Engineer: The target is a BolA family transcriptional regulator from Nitrospira. Its site spans a helical face, strands and adjoining loops, and the binder is an antibody Fv.

Target: MAGKFLRTDRTSRGGLVITEETLTDYIRKGMPDAAVTVTDRTGTGDHLKVFVISSAFEGKTLLDRHRMIYQALDVPLKDGRIHALELTAKTPEETGKTSD

Starting Fv: VH: EVQLVQSGAEVKKPGESLKISCKGSGYIFLLNNVGWVRQMPGKGLEWMGMIIPLVSHTRYSPSFQGQVTISADKSITTAYLQWSSLKASDTAMYYCARELISDSDLKLDPWGQGTLVTVSS VL: DIVMTQTPLSSPVTLGQPASISCRSSQSLVGLDGNSYLSWLQQRPGQPPRLLIYKASNRASGVPDRFSGSGAGTDFTLKISRVEAEDVGVYYCMQQMGDTLTFGGGTKVEIK

A model of the two together, with the target as the first chain:
């Protein structure tokens, strides 16, 4: 571990990590109604599956939705708290499967 | 069909610059990542780094940090691997591959056909 | 980095007979979701690598069912139930758990 991405200790190895709360705060700056679920896929804190529900996605293409989330998370991507990001971006209506 | 098509073989001298390309087609380029892999003659595979083209974010293996530059041109769905000053030890086959990162599909697929780079005086 | 160790280095096999390739990682490849993040690649002579197996046991699209992956954690196996001439090449395991992707050293399968 050398370079810049700076690196401090990880969770088990002591590196930079992001909490779900902090990640949610980043997303809500541009999407105040967002409901965010974060799963740490590997246990390293930086390979994340992020599920975002927001009305801000209404009328947006999948590409635009991904761009919105990447833009919200630009800081933790650039400082190395996030290495890999799997995204799901839906409107509240799109997640309403309870009505069949 | 999903394809990655790389630029042709290169014969260069030490100290010269080089930029090789990897053009994606048959899928949504901006929703996928591109990785670069080196294979030295007679050796195995080494992951060099990747790019998220949508936002031009790169990440490098520590062994390659500062040695190469990965970039992309979104308008022509193309990723690049670039050296400012080649060394003889850069002689290798270079592959690009699509990096899928999803619950069901965490994988490198497909791969480009490879670009052979030969650096000799 | 997670070190990946493959055995054997070479596996000469009679046509129609099985082949078995072992891969061991220096650290567990099991994520918090319970999946093992281990892939198998095939590189035929003069060709780029091709994905065969992902997440330890899932065959990639278009891969014949004579290829199967098994194992979890740190010990993994790729099996070819009946080797065909087109199966000649070098096989690599690859992990996708760590900061960087790392590969095993390769196993050459050849017809004797």
């Amino acid at each position: 571990m050398a370079g810049k991405f700076l690196r401090t200790d990880r969770t088990s190895r002591g590196g930079l990590v992001i909490t779900e709360e902090t990640l949610t705060d980043y997303i809500r700056k541009g999407m105040p109604d967002a409901a965010v679920t974060v799963t740490d896929r590997t246990g390293t804190g930086d390979h994340l599956k992020v599920f975002v529900i927001s009305s801000a996605f209404e009328g947006k293409t999948l590409l635009d939705r991904h761009r919105m989330i990447y833009q919200a998370l630009d800081v933790p991507l650039k400082d190395g708290r996030i290495h890999a990001l799997e995204l799901t971006a839906k409107t509240p209506e799109e997640t309403g499967k309870t009505s069949d | 069909e999903v394809q990655l098509v790389q630029s042709g073989a290169e014969v260069k001298k030490p100290g010269e610059s080089l930029k090789i390309s990897c053009k994606g087609s048959g899928y949504i380029f901006l929703l996928n990542n591109v990785g670069w892999v080196r294979q030295m003659p007679g050796k195995g595979l080494e992951w060099m780094g990747m790019i998220i083209p949508l936002v031009s974010h790169t990440r490098y293996s520590p062994s390659f940090q500062g040695q190469v530059t990965i970039s992309a041109d979104k308008s022509i769905t193309t990723a690049y691997l670039q050296w400012s000053s080649l060394k003889a030890s850069d002689t290798a086959m270079y592959y690009c591959a699509r990096e899928l990162i999803s619950d069901s599909d965490l994988k490198l697929d497909p791969w480009g056909q490879g670009t052979l780079v030969t650096v000799s005086s | 980095d997670i070190v990946m160790t493959q055995t054997p280095l070479s596996s000469p096999v009679t046509l129609g007979q099985p082949a078995s390739i072992s891969c061991r990682s220096s650290q567990s490849l099991v994520g918090l979701d319970g999946n093992s993040y281990l892939s198998w690649l095939q590189q035929r002579p003069g060709q780029p690598p091709r994905l065969l197996i992902y997440k330890a046991s899932n065959r990639a699209s278009g891969v014949p069912d004579r290829f199967s992956g098994s194992g979890a954690g740190t010990d993994f196996t790729l099996k070819i139930s009946r080797v065909e001439a087109e199966d000649v090449g070098v096989y690599y395991c690859m992990q996708q758990m760590g900061d960087t992707l790392t590969f095993g050293g390769g196993t050459k399968v050849e017809i004797k």

Analyst: Structures and outcomes alike are computed, with each effect judged by comparing predicted interfaces rather than by measurement. H: and L: mark the binder's heavy and light chains, target residues have no prefix, and numbering is sequential along each chain.

Engineer: The first mutant has leucine in place of H:Ile52 and isoleucine in place of H:Val55, which both rest on Tyr70, plus serine in place of L:Tyr37, which grazes Arg41. Does that raise, lower or preserve predicted binding?

Analyst: Lowers it. No reliable pose emerges, so no single replacement can be blamed. The start remains the current lead.

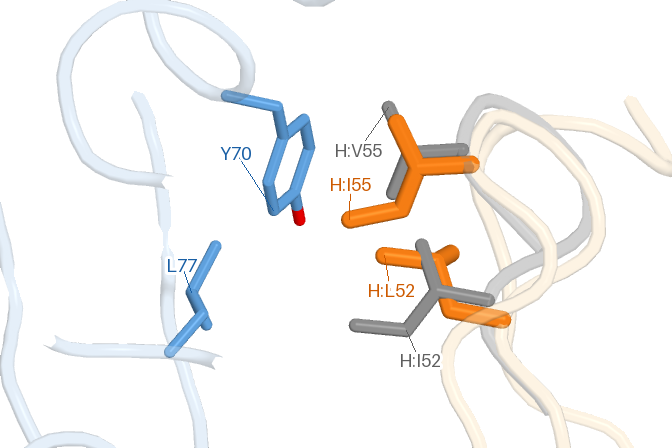
Leucine at H:52 and isoleucine at H:55 near Tyr70 and Leu77, with old side chains gray, new ones orange and target residues blue. Dashes in these pictures mark polar contacts in a single prediction; the text follows the consensus of the predictions, so the two can differ.

Engineer: Take tyrosine in place of H:Leu106, which brushes Arg41, and histidine in place of L:Asp99, which lies against His83 near Asp46. Is the modelled binder less sticky?

Analyst: No, stickier, and it becomes the current lead. H:Tyr106 packs against Arg41, while L:His99 hydrogen-bonds to Asp46 and His83. Added packing or relief of charge repulsion could each contribute.

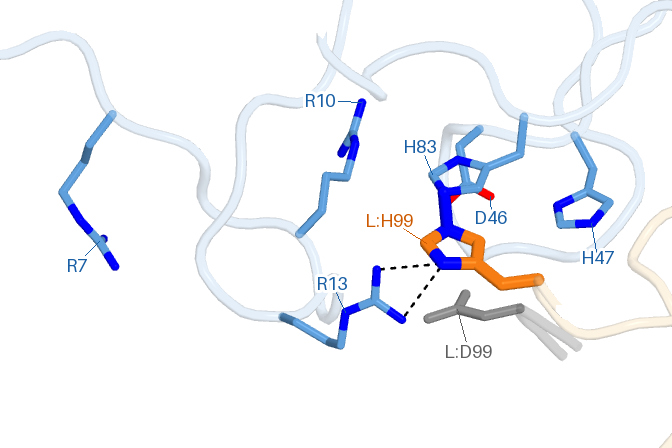
Histidine at L:99 with Asp46, His47 and His83.

Engineer: H:Leu54 nestles among Leu63, His66, Arg67 and Tyr70. What does glutamate in its place do to predicted affinity?

Analyst: Lowers it sharply, leaving no dependable pose. This helical patch probably needs a nonpolar partner, since burying a carboxylate is costly even near an arginine.

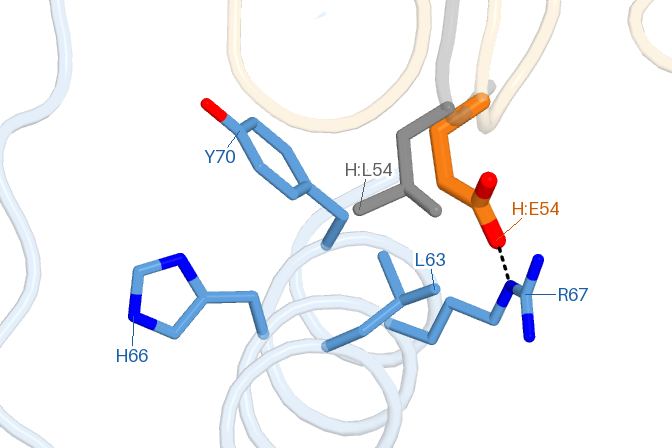
Glutamate at H:54 with Leu63, His66, Arg67 and Tyr70.

Engineer: Consider histidine in place of H:Leu31, which touches Leu62, Leu63 and His66, with tyrosine in place of L:His99, the partner of Asp46 and His83. Gain, loss or neutral?

Analyst: A large predicted loss, with no trustworthy pose. A polar ring may suit the target's leucines poorly, or tyrosine may disrupt histidine's hydrogen bonds.

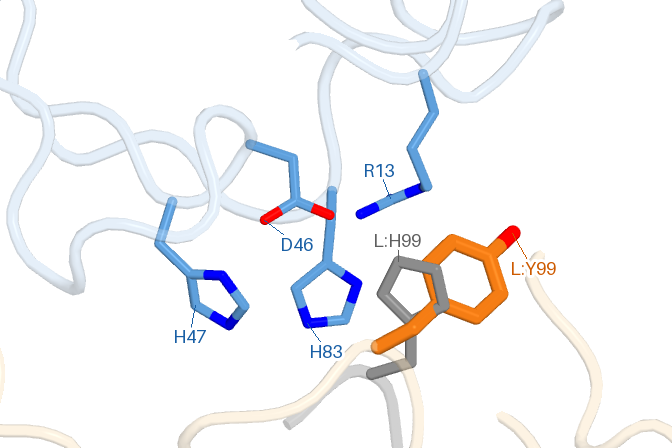
Tyrosine at L:99 with Asp46, His47 and His83.

Engineer: Does isoleucine in place of H:Tyr106, the CDR-H3 residue lying against Arg41, give the target a stronger partner?

Analyst: Yes, a far stronger one in the prediction, and it becomes the current lead. H:Ile106 meets His47 and Ala84, H:Ile101 gains Ala84 and Leu85, and H:Ser104 takes up Arg41. The smaller, branched side chain seems to let the loop settle against the strands.

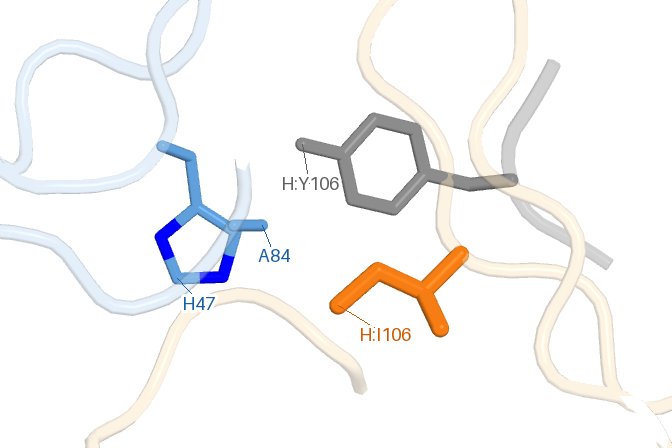
Isoleucine at H:106 with His47 and Ala84, the old binder overlaid on the new pose.

Engineer: Next is tryptophan in place of H:Ile52, on Tyr70, with asparagine in place of L:Tyr37, now on Thr42. Is predicted binding raised, lowered or preserved?

Analyst: Greatly lowered, and the placement becomes uncertain. Tryptophan may crowd the helix, while asparagine may be too short to reach Thr42.

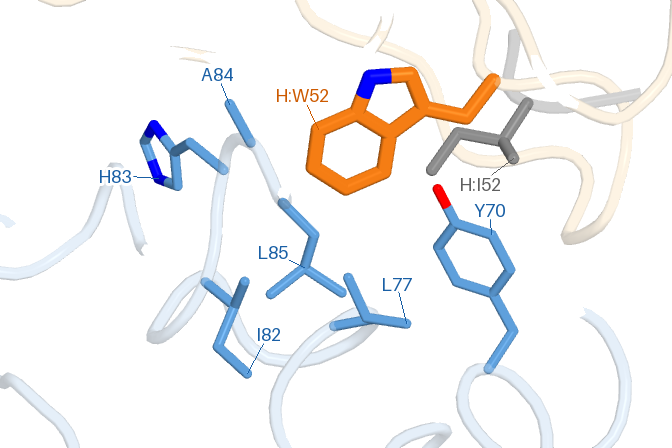
Tryptophan at H:52 with Tyr70, Leu77 and His83.

Engineer: Take methionine in place of H:Leu31, on Leu62, Leu63 and His66; glutamine in place of H:Ser102, which skims Glu86; and threonine in place of L:Gly31, which skims Arg41 and Thr42. Less sticky?

Analyst: Yes, much less, as modelled. Methionine keeps leucine's partners, and glutamine only brushes His66 and Glu86. Threonine hydrogen-bonds to the Arg41 backbone, but L:Asp33 loses Arg41 and L:Tyr37 loses Thr42, suggesting that CDR-L1 is displaced.

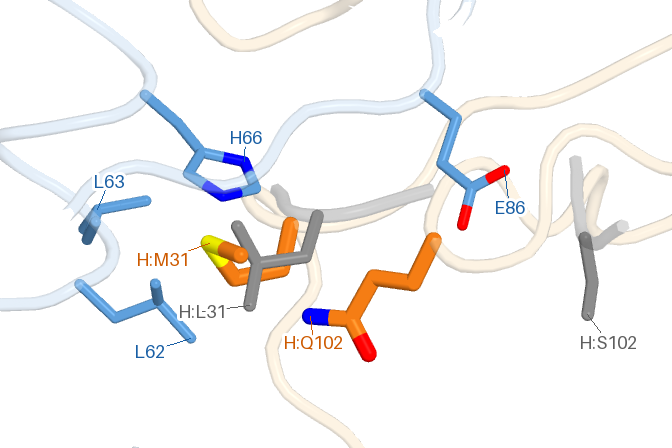
Methionine at H:31 and glutamine at H:102 with Leu62, Leu63, His66 and Glu86.

Engineer: Now alanine in place of L:Gly31, beside Arg41 and Thr42, and phenylalanine in place of L:Leu32, which touches Phe5 and Gly43 and pairs backbones with Arg41. What happens to predicted affinity?

Analyst: It falls steeply. Alanine reaches Thr42 and phenylalanine trades Phe5 for Asp40, but H:Ile101 and H:Ile106 both leave Ala84. Extra bulk here may tilt the Fv off the strand.

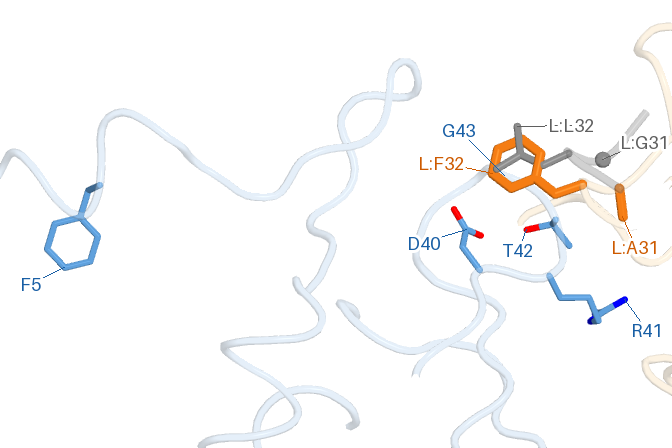
Alanine at L:31 and phenylalanine at L:32 with Phe5 and Asp40 through Gly43.

Engineer: Another mutant has leucine in place of H:Ile52, on Tyr70; phenylalanine in place of H:Ser104, which contacts Arg41 and Glu86; and glycine in place of L:Leu32, on Phe5 and Gly43. Gain, loss or neutral?

Analyst: A heavy predicted loss. Three contact regions change together and no credible pose results, so the cause stays open.

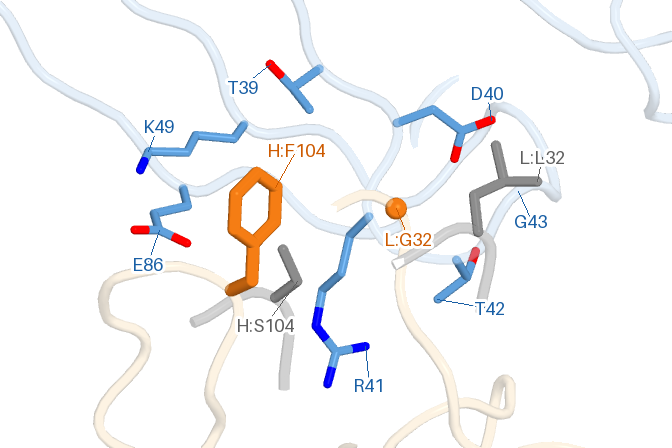
Phenylalanine at H:104 and glycine at L:32 with Arg41, Gly43 and Glu86.

Engineer: Does tyrosine in place of L:Gly31 alone, at the edge of Arg41 and Thr42, make a stronger partner?

Analyst: No, a far weaker one is predicted, without a settled pose. Together with the threonine and alanine mutants, this suggests that the loop needs glycine's small size or backbone freedom.

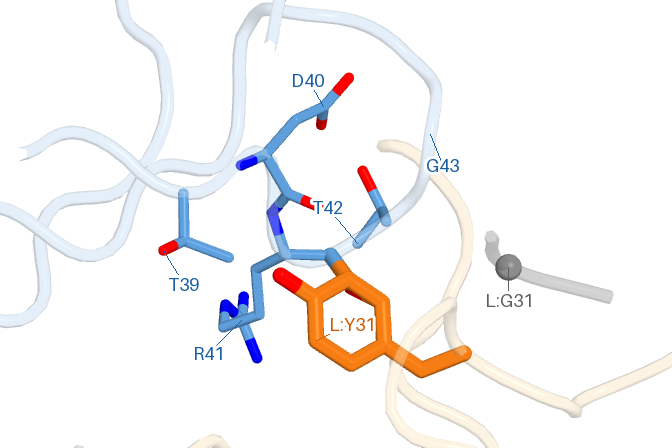
Tyrosine at L:31 with Thr39 through Gly43.

Engineer: Consider glycine in place of L:Gln27, which has no steady contact; valine in place of L:Leu32, on Phe5 and Gly43; and glutamate in place of L:Asp33, which pairs backbones with Arg41. Does that raise, lower or preserve computed binding?

Analyst: Lowers it. L:Glu33 forms a salt bridge with Lys49 but releases Arg41, valine keeps the backbone bond but loses Phe5 and Gly43, and contacts with Ala84 and His47 drop away elsewhere. The salt bridge apparently cannot repay those losses.

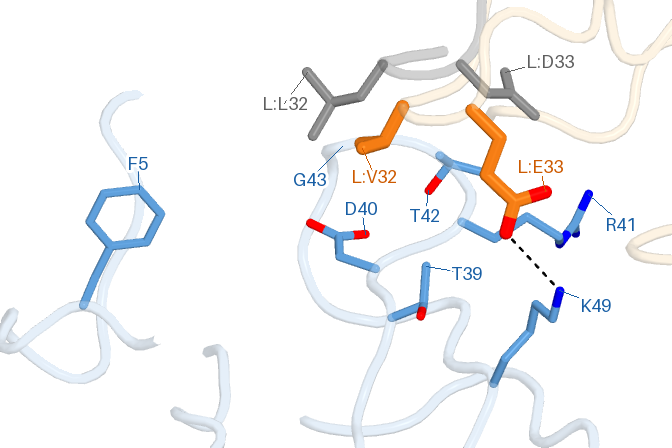
Valine at L:32 and glutamate at L:33 with Phe5, Arg41 and Lys49.

Engineer: Take glycine in place of H:Leu30, on Leu63; glutamate in place of H:Ser102, grazing Glu86; and leucine in place of L:Val30, grazing Thr42. Is the modelled binder less sticky?

Analyst: No, stickier, and it becomes the current lead. All three new residues touch the target only lightly, while H:Arg59 gains a hydrogen bond to His83. The local contacts don't explain the improvement, though a small shift in seating might.

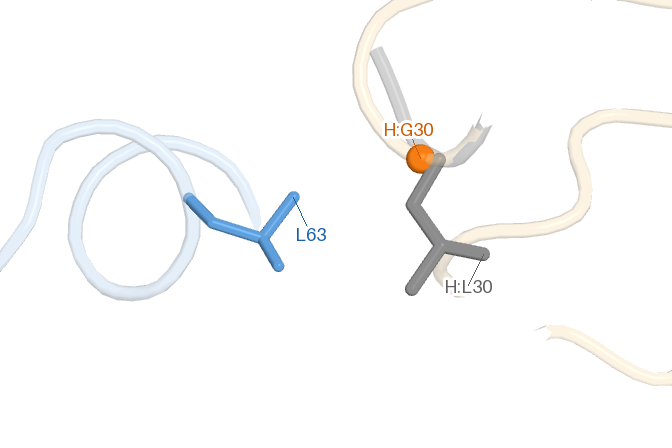
Glycine at H:30 with Leu63.

Engineer: What does aspartate in place of L:His99, which lies against His83 and shares a backbone hydrogen bond with it, do to expected affinity?

Analyst: Leaves it about unchanged, so histidine stays. Aspartate still touches His83, though it sits near the like-charged Asp46 and the H:Arg59 hydrogen bond goes. That repulsion evidently costs little in this setting.

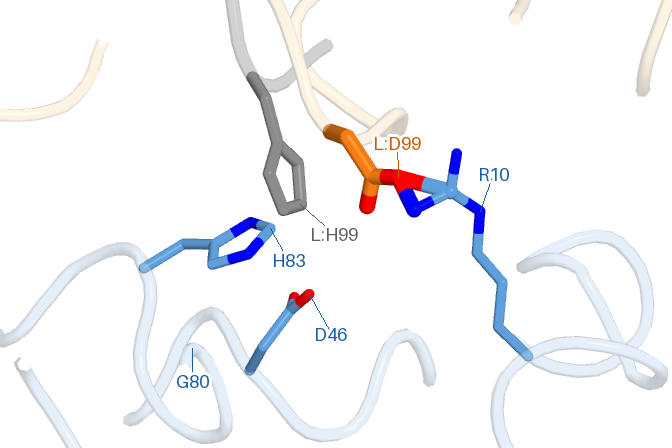
Aspartate at L:99 with Asp46 and His83.

Engineer: In CDR-L3, put aspartate in place of L:Gln96, which hydrogen-bonds to His47, and phenylalanine in place of L:Met97, on Thr42 and Thr44. Gain, loss or neutral?

Analyst: A predicted loss. Phenylalanine keeps both threonines, but aspartate retains only the backbone bond to His47, and CDR-H2 loses some contact with Lys78 and His83. Glutamine's reach may matter, although this mutant doesn't isolate it.

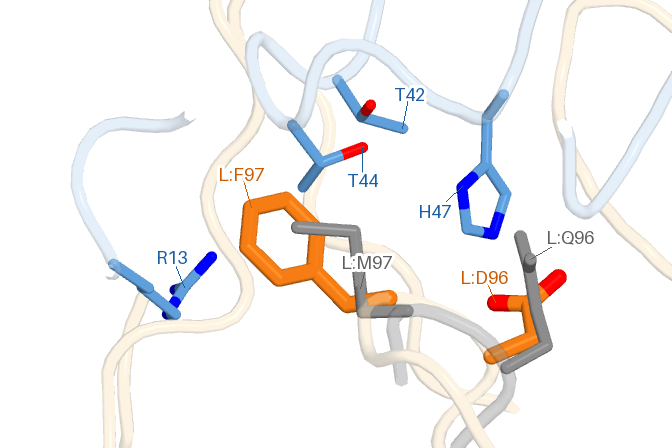
Aspartate at L:96 and phenylalanine at L:97 with Thr42, Thr44 and His47.

Engineer: Take lysine in place of H:Asp103, which makes a backbone hydrogen bond with Glu86 despite their like charges, and glutamine in place of L:Leu30, brushing Thr42. A stronger partner?

Analyst: No, a weaker one, as computed. Lysine keeps the backbone bond but forms no salt bridge, and glutamine still only brushes Thr42. Hydrogen bonds to His83 and Thr42 vanish elsewhere, perhaps outweighing any charge relief.

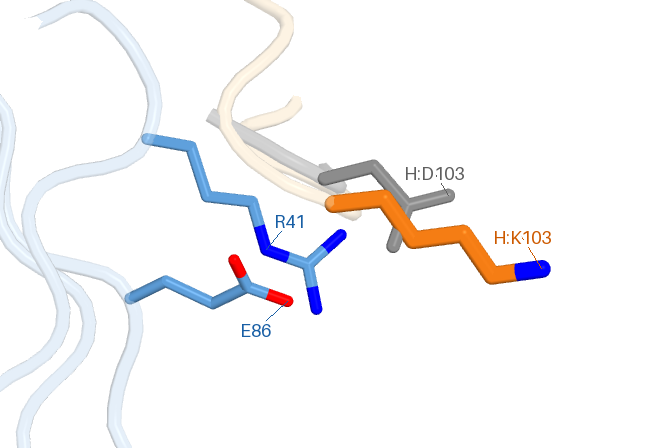
Lysine at H:103 with Arg41 and Glu86.

Engineer: Consider tyrosine in place of L:Leu32, which touches Gly43 and pairs backbones with Arg41 and Thr42, plus leucine in place of L:Thr100, which skims His83. Is predicted binding raised, lowered or preserved?

Analyst: Roughly preserved, so the current lead stands. Tyrosine keeps Arg41 and Gly43 but loses Thr42, and L:Leu100 makes no lasting contact. H:Ile106 regains His47, which may compensate.

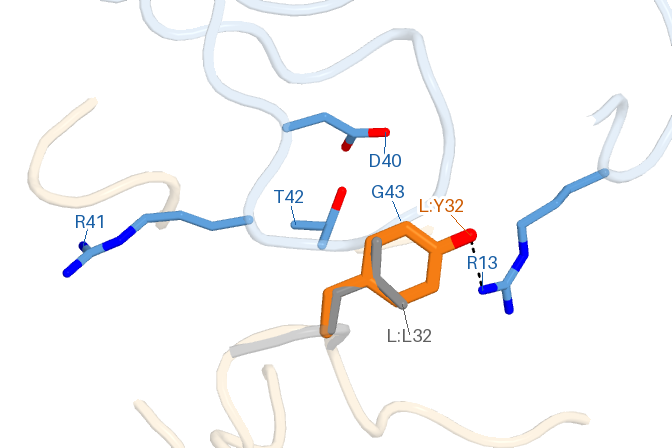
Tyrosine at L:32 with Arg41, Thr42 and Gly43.

Engineer: Which design ranks highest overall?

Analyst: The one carrying H:Gly30, H:Glu102, H:Ile106, L:Leu30 and L:His99. It ranks far above the start, with a moderately confident predicted interface.

Its sequence: VH: EVQLVQSGAEVKKPGESLKISCKGSGYIFGLNNVGWVRQMPGKGLEWMGMIIPLVSHTRYSPSFQGQVTISADKSITTAYLQWSSLKASDTAMYYCARELIEDSDIKLDPWGQGTLVTVSS VL: DIVMTQTPLSSPVTLGQPASISCRSSQSLLGLDGNSYLSWLQQRPGQPPRLLIYKASNRASGVPDRFSGSGAGTDFTLKISRVEAEDVGVYYCMQQMGHTLTFGGGTKVEIK

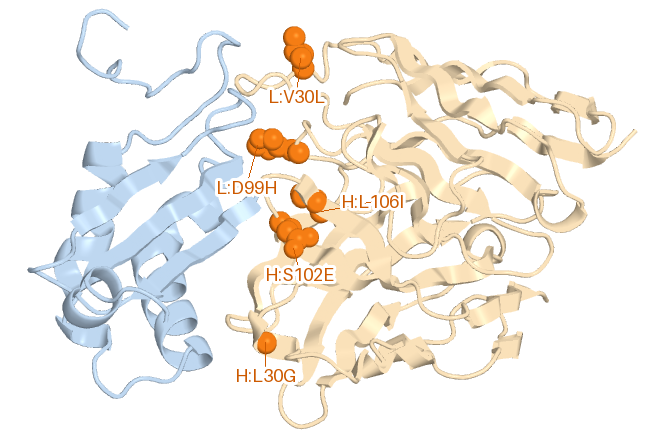
The final complex, with the target pale blue, the binder pale orange and side chains that differ from the start as orange spheres.

Engineer: What does this target want from a binder?

Analyst: The predictions favor aliphatic side chains on the helical face: H:Leu31 and H:Leu54 around Leu63 and His66, with H:Ile52 and H:Val55 on Tyr70. At the strands, they prefer isoleucine to tyrosine at H:106, possibly because it helps seat H:Ile101 along Ala84 to Glu86. Polar partners complete the site, with L:Gln96 at His47 and H:Arg59 at His83, while L:99 accepts histidine or aspartate. The Arg41 loop is held by backbone bonds from L:Leu32 and L:Asp33, with glycine favored at L:31.

The predictions argue against an acid at H:54, bulk at L:31, and charge pairing that comes at the expense of existing packing and backbone hydrogen bonds.